Interviewer: The target is the HopJ type III effector protein: MAQELLAQLQAGTAKFSDVLAYIEARYQHTPTAFQNGAQQNAATENQGSAKVFSFAKLQGLDQAQTLSLFAEHYASVLATPEGTDHQNIRQFMQNGWDGVKFEGQALTEK

The starting nanobody, numbered sequentially along its chain, is: QVQLVESGGGLVQAEGSLRLSCLVSGDIGGMFLLGWYRQAPGKQREFVARILYTGSITYADSVRGRFTISKDNSKKTLYLQMGSLQPEDTAVYYCRLLAFRTYWGQGTQVTVSS

Modelled complex:
């Protein structure tokens, strides 16, 4: 289940592609716009982030667990605290779930 | 509750050595960055060194080759071994933890006399 994936991420043995594959095996993705703090995401943008946030919400994951789903990208953000890339990660670090608002349902069970 | 407590600062003569420690308490998870910053009087706080949970280390150019950062996970302690100290290294040294939130210690004074 999701706990095994989280354990692999914390151990550094899972990649972001593994997270997306895990989600895509279990859910049908519909491109969906969403707000994340100051980052506005059109339905044509950042849909990997849309999958992660939607999956984490459905699983009831907290802020720290959700950030770990970004795998090597979260590690990159931690290593570059002055950076401006990966705004969906940085905004979620700052605001948590309170800053996330979807315009529809990005994931539905298969 | 996360807390960071620095120790090991003091007065040392130029060319001397000093080791700083930072004890990390509380639940910080497994994906984090620990680091050292310093602030000299009248200057902005500046980056010194950091270590990522993966073991990846980065140094500021001004301390590369003279300072060594390390951590002991079993003691939950971050270290900064400072060698070849110069008067310009005089500052308050701060431990920093970056996870989903940023945490700072209260700082430890390092004074390097000529």
């Amino acid at each position: 289940m999701a706990q095994e994936l989280l354990a692999q991420l914390q151990a550094g043995t899972a990649k972001f592609s593994d997270v997306l594959a895990y989600i895509e095996a279990r859910y049908q993705h519909t491109p969906t716009a969403f707000q994340n703090g100051a980052q506005q995401n059109a339905a044509t943008e950042n849909q990997g982030s849309a999958k992660v946030f939607s999956f984490a919400k459905l699983q009831g994951l907290d802020q720290a667990q959700t950030l770990s789903l970004f795998a090597e990208h979260y590690a990159s953000v931690l290593a570059t605290p002055e950076g401006t890339d990966h705004q969906n990660i940085r905004q979620f670090m700052q605001n948590g779930w309170d800053g996330v608002k979807f315009e529809g349902q990005a994931l539905t069970e298969k | 509750q996360v807390q960071l407590v620095e120790s090991g600062g003091g007065l040392v003569q130029a060319e001397g050595s000093l080791r700083l420690s930072c004890l990390v308490s509380g639940d910080i998870g497994g994906m984090f960055l620990l680091g050292w910053y310093r602030q000299a009087p009248g200057k902005q706080r500046e980056f010194v060194a950091r270590i990522l949970y993966t073991g990846s280390i980065t140094y500021a150019d001004s301390v590369r080759g003279r300072f060594t950062i390390s951590k002991d996970n079993s003691k939950k302690t971050l270290y900064l071994q400072m060698g070849s100290l110069q008067p310009e290294d005089t500052a308050v040294y701060y431990c920093r933890l970056l996870a989903f939130r940023t945490y700072w210690g209260q700082g430890t004074q390092v004074t390097v006399s000529s």

Designer: All structures and changes in binding discussed here are computed predictions, not measurements.

Interviewer: What does the binder edit R50V do?

Designer: The modelled interface deteriorates. This CDR2 edit replaces a long, positively charged side chain with a short, branched, nonpolar one. Neither the starting design nor the mutant is placed reliably on the target, so there are no trustworthy contacts to explain the difference. The starting sequence remains the working design.

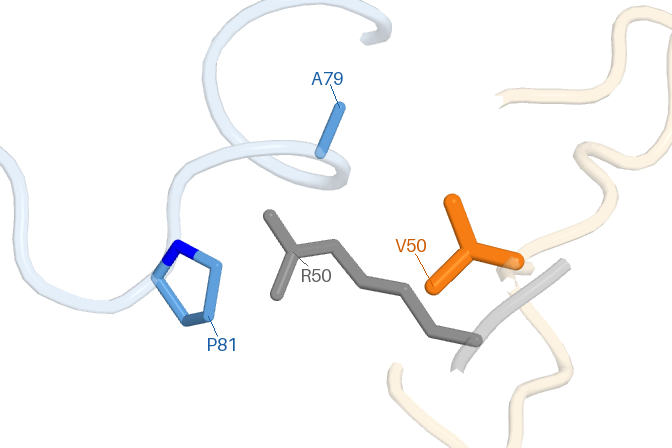
R50V near target A79 and P81, with the old side chain in gray, the new one in orange and target residues in blue. Dashes in these pictures mark polar contacts in a single prediction; the text follows the consensus of the predictions, so the two can differ.

Interviewer: And F32N, in CDR1?

Designer: Here too the modelled interface deteriorates. An aromatic ring gives way to a small polar amide, but with the placement uncertain both before and after, I can't tie the result to any contact. F32 stays.

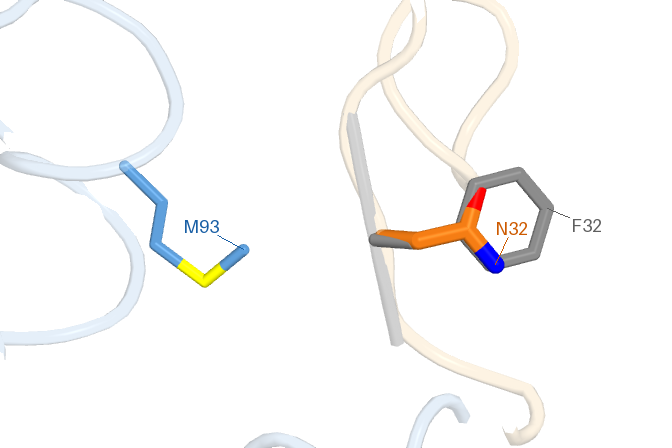
F32N near target M93, with the old binder laid onto the new pose.

Interviewer: What about L98I/F100G, both in CDR3?

Designer: The modelled interface improves greatly, and the nanobody now takes up a well-defined position. Its I98 rests against L78 in a target helix, a natural pairing of hydrophobic side chains, while the backbone of G100 hydrogen-bonds to target Y74. Removing the phenyl ring may let the loop approach more closely, or isoleucine's shape may suit L78, but the edits arrive together and neither can take the credit. This mutant becomes the working design.

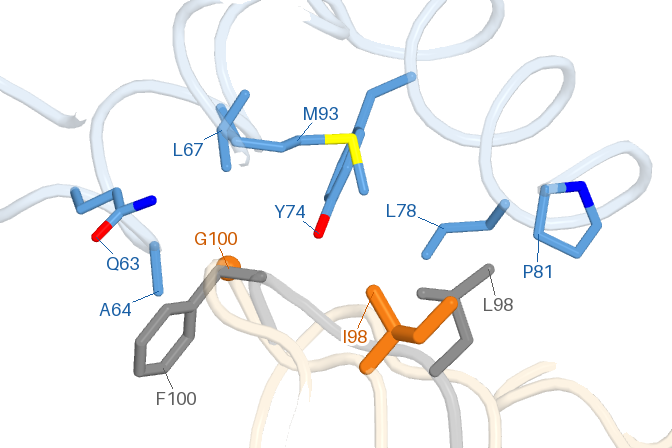
L98I/F100G, with target residues including Y74, L78 and P81.

Interviewer: How does R96A fare on that background?

Designer: It makes the modelled interface deteriorate sharply. In the working design, R96 of CDR3 forms a salt bridge with E82 in a target loop. Alanine has neither the charge nor the reach for that, and the mutant has no dependable placement. I infer that arginine helps hold the binder against this loop, so it stays.

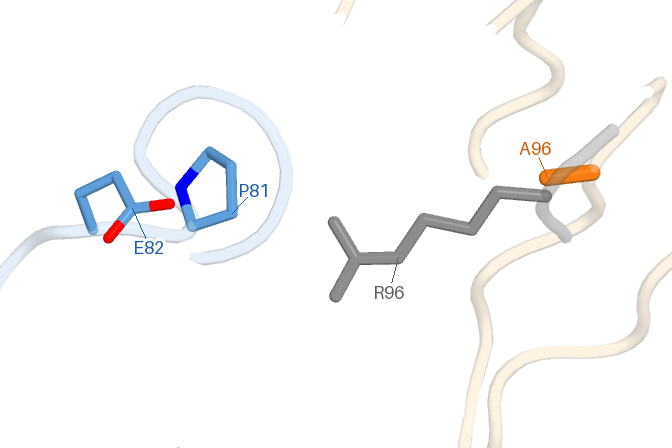
R96A beside target P81 and E82.

Interviewer: What happens with F32L/R50P?

Designer: There is a large deterioration in the modelled interface. Binder F32 only grazes target L78, whereas R50 hydrogen-bonds to the backbone of target A79. Proline cannot donate that bond and also constrains the binder's own backbone. That could explain why the pose becomes uncertain, but the loss of the ring at 32 may matter too. Neither edit is kept.

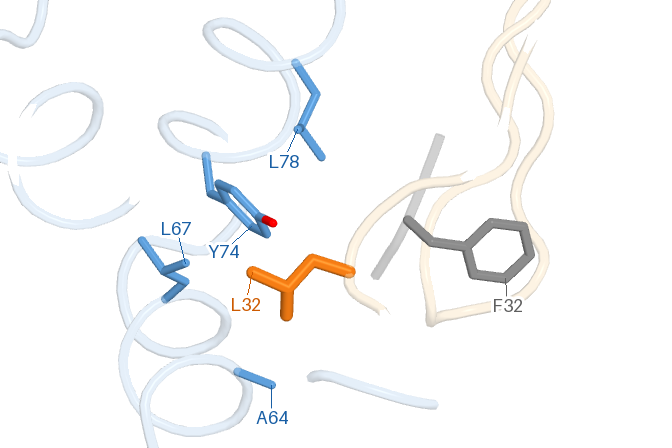
F32L with target A64, L67, Y74 and L78.

Interviewer: And Y53F/G100F?

Designer: The modelled interface deteriorates badly. Y53, in CDR2, lies against target L78, and phenylalanine keeps its ring while dropping the hydroxyl. At binder position 100, the original bulky residue returns where glycine's backbone bonds to target Y74. The binder no longer settles convincingly. Crowding at 100 is a plausible cause, though this pair can't separate it from the missing hydroxyl. The working design is unchanged.

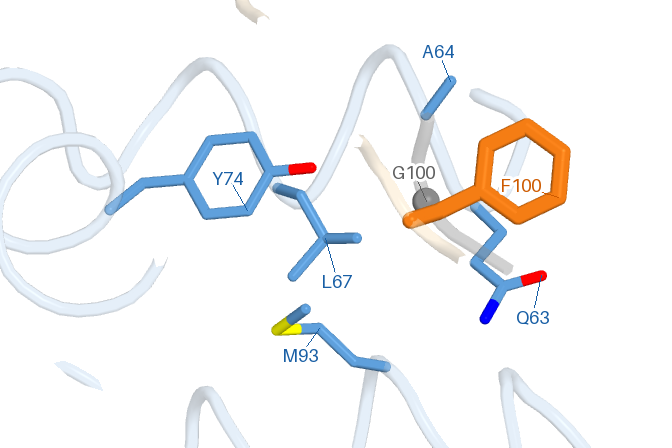
G100F among target Q63, A64, L67, Y74 and M93.

Interviewer: What does G100W/R101S give?

Designer: A steep deterioration of the modelled interface, with no reliable pose. Tryptophan puts a broad, rigid ring system at the point where CDR3 bonds to target Y74. Serine removes an arginine that only brushes target Q63 and M93. The ring may be hard to accommodate, but even a lightly contacting arginine could contribute through its charge or the loop's shape. Both edits are dropped.

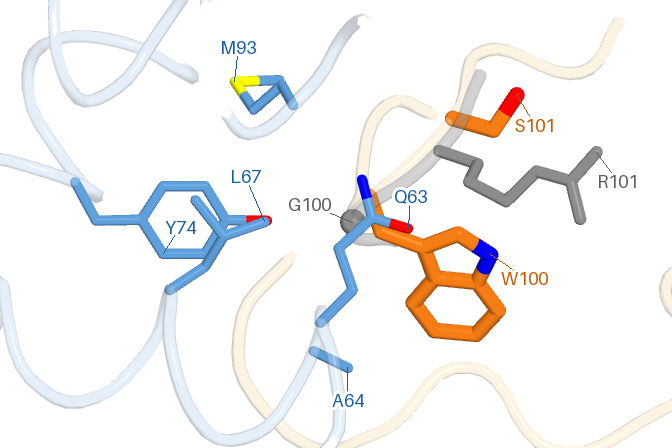
G100W/R101S, with target residues including Q63, Y74 and M93.

Interviewer: How about G30S/L52W?

Designer: The modelled interface deteriorates heavily. G30, in CDR1, makes only glancing contact with target Q10, while L52, in CDR2, nestles against target L78 and A79. Tryptophan may be too large for that spot on the helix, and serine may restrict a loop conformation that glycine allows. The mutant's placement is too uncertain to say which, and neither is carried forward.

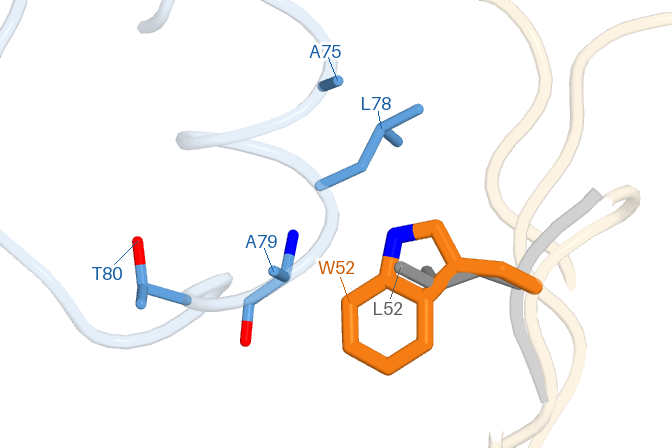
L52W near target A75, L78, A79 and T80, with the mutant laid onto the earlier design's pose.

Interviewer: What is the result of G29L/G100L?

Designer: The modelled interface deteriorates markedly. Binder G29 sits at the fringe, just reaching target Q10, and G100 makes the backbone bond to target Y74. Each leucine adds bulk and reduces backbone freedom, in CDR1 and CDR3 respectively, and the defined pose is lost. This mutant alone can't show which loop is responsible. The working design keeps both glycines.

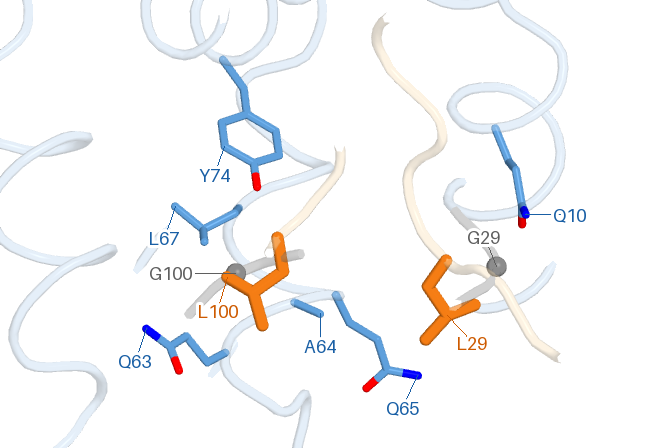
G29L/G100L, with target residues including Q10, Q63 and Y74.

Interviewer: And G100L by itself?

Designer: The modelled interface is essentially unchanged. The backbone bond to target Y74 goes, but the leucine now leans on target Q63. Elsewhere, binder L33 picks up target A79, and L52 trades A79 for A75. These gains and losses appear to balance, so glycine is not indispensable at 100. That points to G29L, alone or in combination, as the trouble in the previous mutant. With nothing gained, G100 stays.

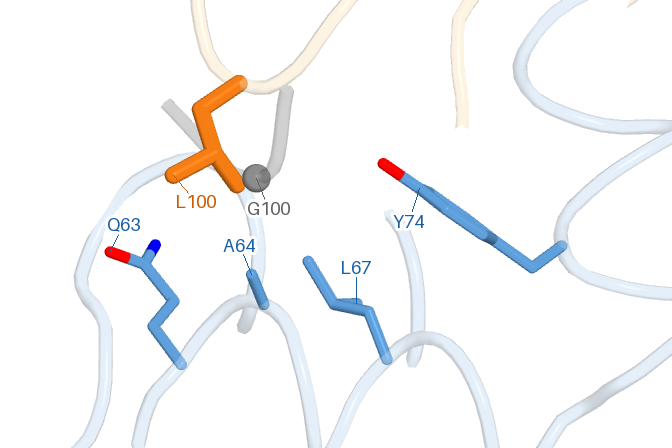
G100L with target Q63, A64, L67 and Y74.

Interviewer: What about R50G/Y53D, both in CDR2?

Designer: This pair causes a major deterioration in the modelled interface. Glycine removes the side chain that bonds to the backbone of target A79. Aspartate replaces the ring lying on target L78 with a short, charged group, a poor partner for leucine. Either change could account for the binder losing its clear placement, and neither is retained.

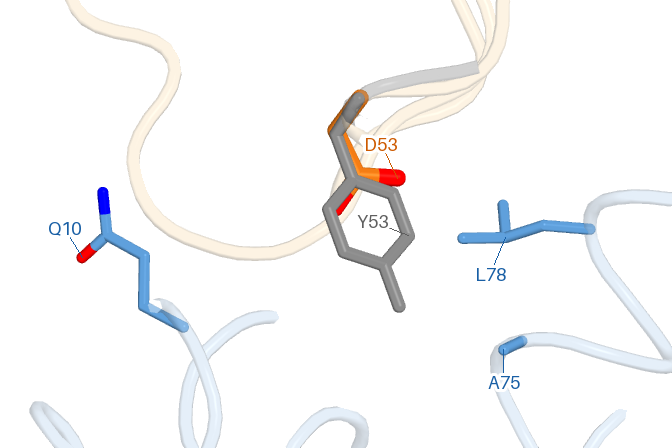
Y53D near target Q10, A75 and L78, with the mutant laid onto the earlier design's pose.

Interviewer: And Y53V?

Designer: The modelled interface deteriorates strongly, and this time the cause is a single edit. Valine is hydrophobic, but much shorter than the tyrosine that covers target L78, and the pose becomes unreliable. Being nonpolar is apparently not enough here. The position may need tyrosine's reach, its flat ring or its hydroxyl, so Y53 remains.

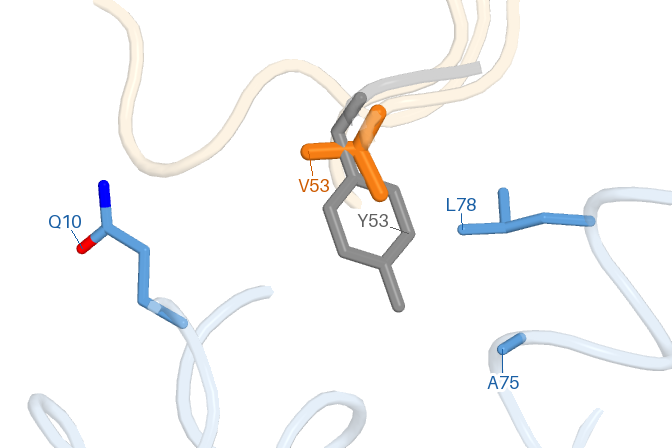
Y53V near target Q10, A75 and L78, with the mutant laid onto the earlier design's pose.

Interviewer: How does R50F/L52F turn out?

Designer: The modelled interface deteriorates a great deal. Phenylalanine at 50 has no side-chain donor for the backbone of target A79, and at 52 it puts a rigid ring where leucine fits against target L78 and A79. No convincing pose survives. Lost hydrogen bonding and crowding are both reasonable guesses, and the working design stays as it is.

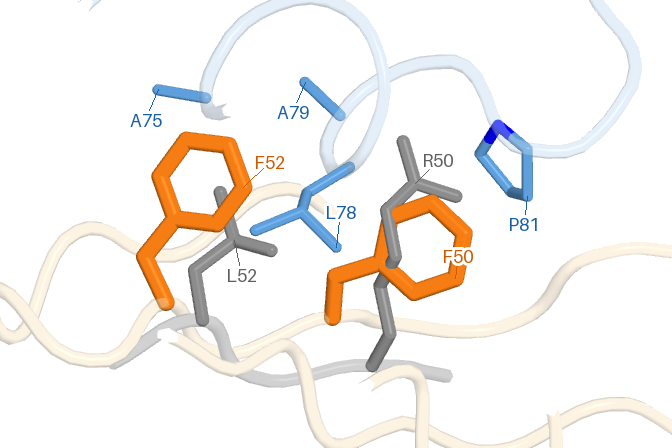
R50F/L52F with target A75, L78, A79 and P81.

Interviewer: What does L33V do, in CDR1?

Designer: The modelled interface improves. Valine keeps the contact that leucine makes with target L78, despite being a carbon smaller. The gains come elsewhere, as binder R50 and R96 both come to rest against P81 in the target loop. My inference is that the shorter side chain lets this face of the nanobody sit more snugly. L33V joins L98I/F100G in the working design.

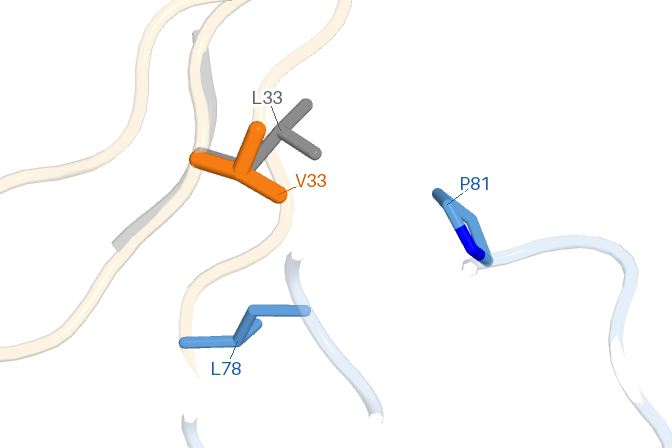
L33V with target L78 and P81.

Interviewer: And G30W?

Designer: It brings a large improvement in the modelled interface. Where glycine only skims target Q10, tryptophan lies against both L9 and Q10, in a helix near the target's N-terminus. Its broad ring can cover the leucine and the nonpolar stem of the glutamine. The neighboring binder residue M31 also gains contact with target A75. The edit seems to fill unused space at the rim, and it goes into the working design.

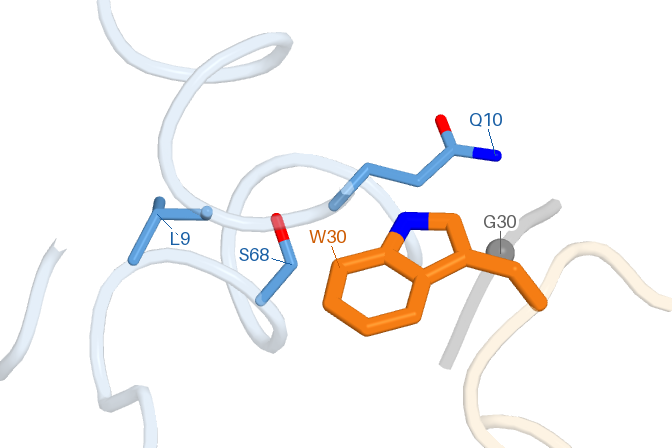
G30W with target L9, Q10 and S68.

Interviewer: What happens with R50Y?

Designer: The modelled interface deteriorates substantially. Yet tyrosine preserves both the hydrogen bond to the backbone of target A79 and the contact with P81. The visible loss is that binder I98 no longer meets P81, which only partly explains so large an effect. Arginine's flexibility or its positive charge, near the target's acidic E82, may matter beyond the bond itself. R50 is kept.

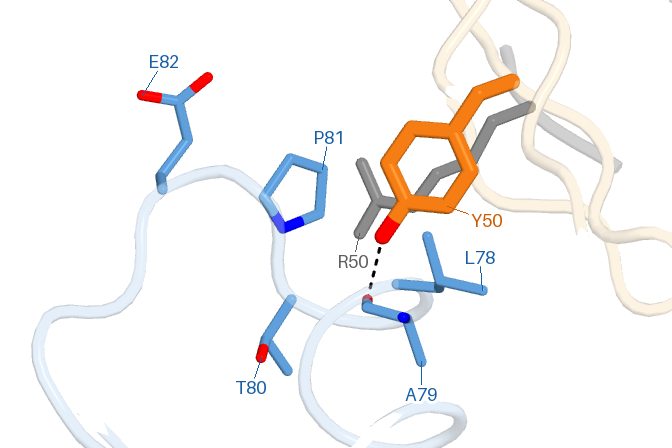
R50Y beside the target stretch from L78 to E82.

Interviewer: How about V33I?

Designer: The deterioration in the modelled interface is large. Isoleucine still touches target L78, but binder R96 loses target P81, and I98 loses both L78 and P81. The extra carbon probably holds CDR3 away from the target. That fits the earlier comparison with leucine, since both larger side chains reach L78 but do less well than valine. V33 stays.

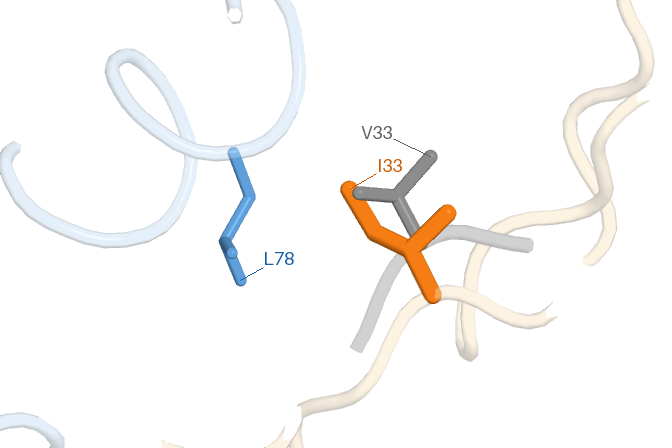
V33I next to target L78.

Interviewer: And L52Y?

Designer: The modelled interface deteriorates severely. Tyrosine meets target A79, as leucine does in the working design, but binder Y53 comes off target L78, and R96 and I98 both part from P81. The larger ring seems to disturb the seating of the surrounding loops. This agrees with the mutants carrying tryptophan or phenylalanine at 52, although those include other edits. L52 is retained.

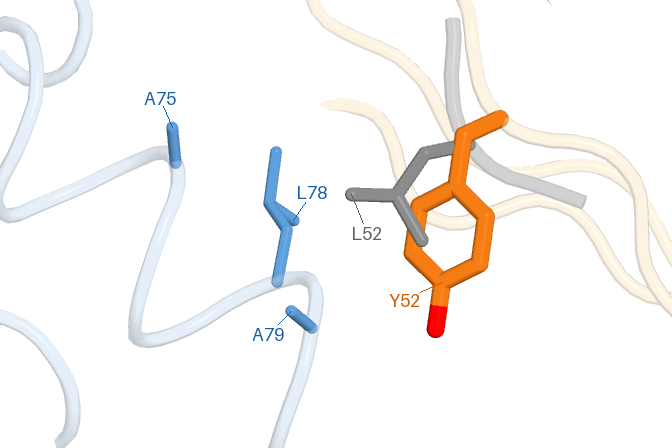
L52Y with target A75, L78 and A79.

Interviewer: Which design comes out best overall?

Designer: The one carrying G30W/L33V/L98I/F100G. Its modelled interface is greatly improved over the start, and its pose is predicted with confidence.

Its sequence is: QVQLVESGGGLVQAEGSLRLSCLVSGDIGWMFVLGWYRQAPGKQREFVARILYTGSITYADSVRGRFTISKDNSKKTLYLQMGSLQPEDTAVYYCRLIAGRTYWGQGTQVTVSS

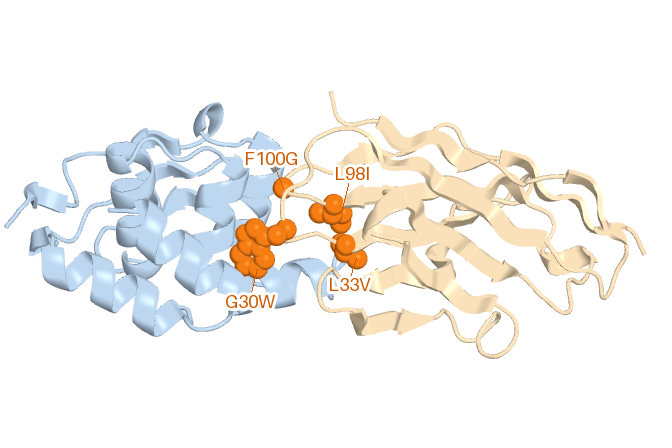
The whole final complex, with the target in pale blue, the binder in pale orange and the side chains that differ from the start as orange spheres.

Interviewer: So what does this target want from a binder?

Designer: The predictions favor a close, mostly hydrophobic fit around target L78, A79 and P81. Binder V33, Y53 and I98 gather around L78, L52 meets A79, and R50, R96 and I98 lie against P81. Hydrogen bonds run from R50 to the backbone of target A79 and from the backbone of G100 to target Y74. Toward the rim, binder M31 lies along target S68, Y74 and A75, and W30 covers L9 and Q10.

The favored side chains are a large aromatic at 30, a small branched one at 33, leucine at 52, tyrosine at 53 and arginine at 50 and 96. The salt bridge from R96 to target E82 appears in an earlier model but not the final one, so charge may be only part of its value. Isoleucine at 98 and glycine at 100 are supported as a pair, and leucine is tolerated at 100.

The predictions argue against enlarging 33 or 52, shortening 53 or replacing either arginine. Less firmly, because those edits come in pairs, they also disfavor leucine at 29 and rings at 100. Added bulk pays off at the open rim by target L9 and Q10, whereas near L78 and A79 a larger side chain can keep its own contact while costing its neighbors theirs.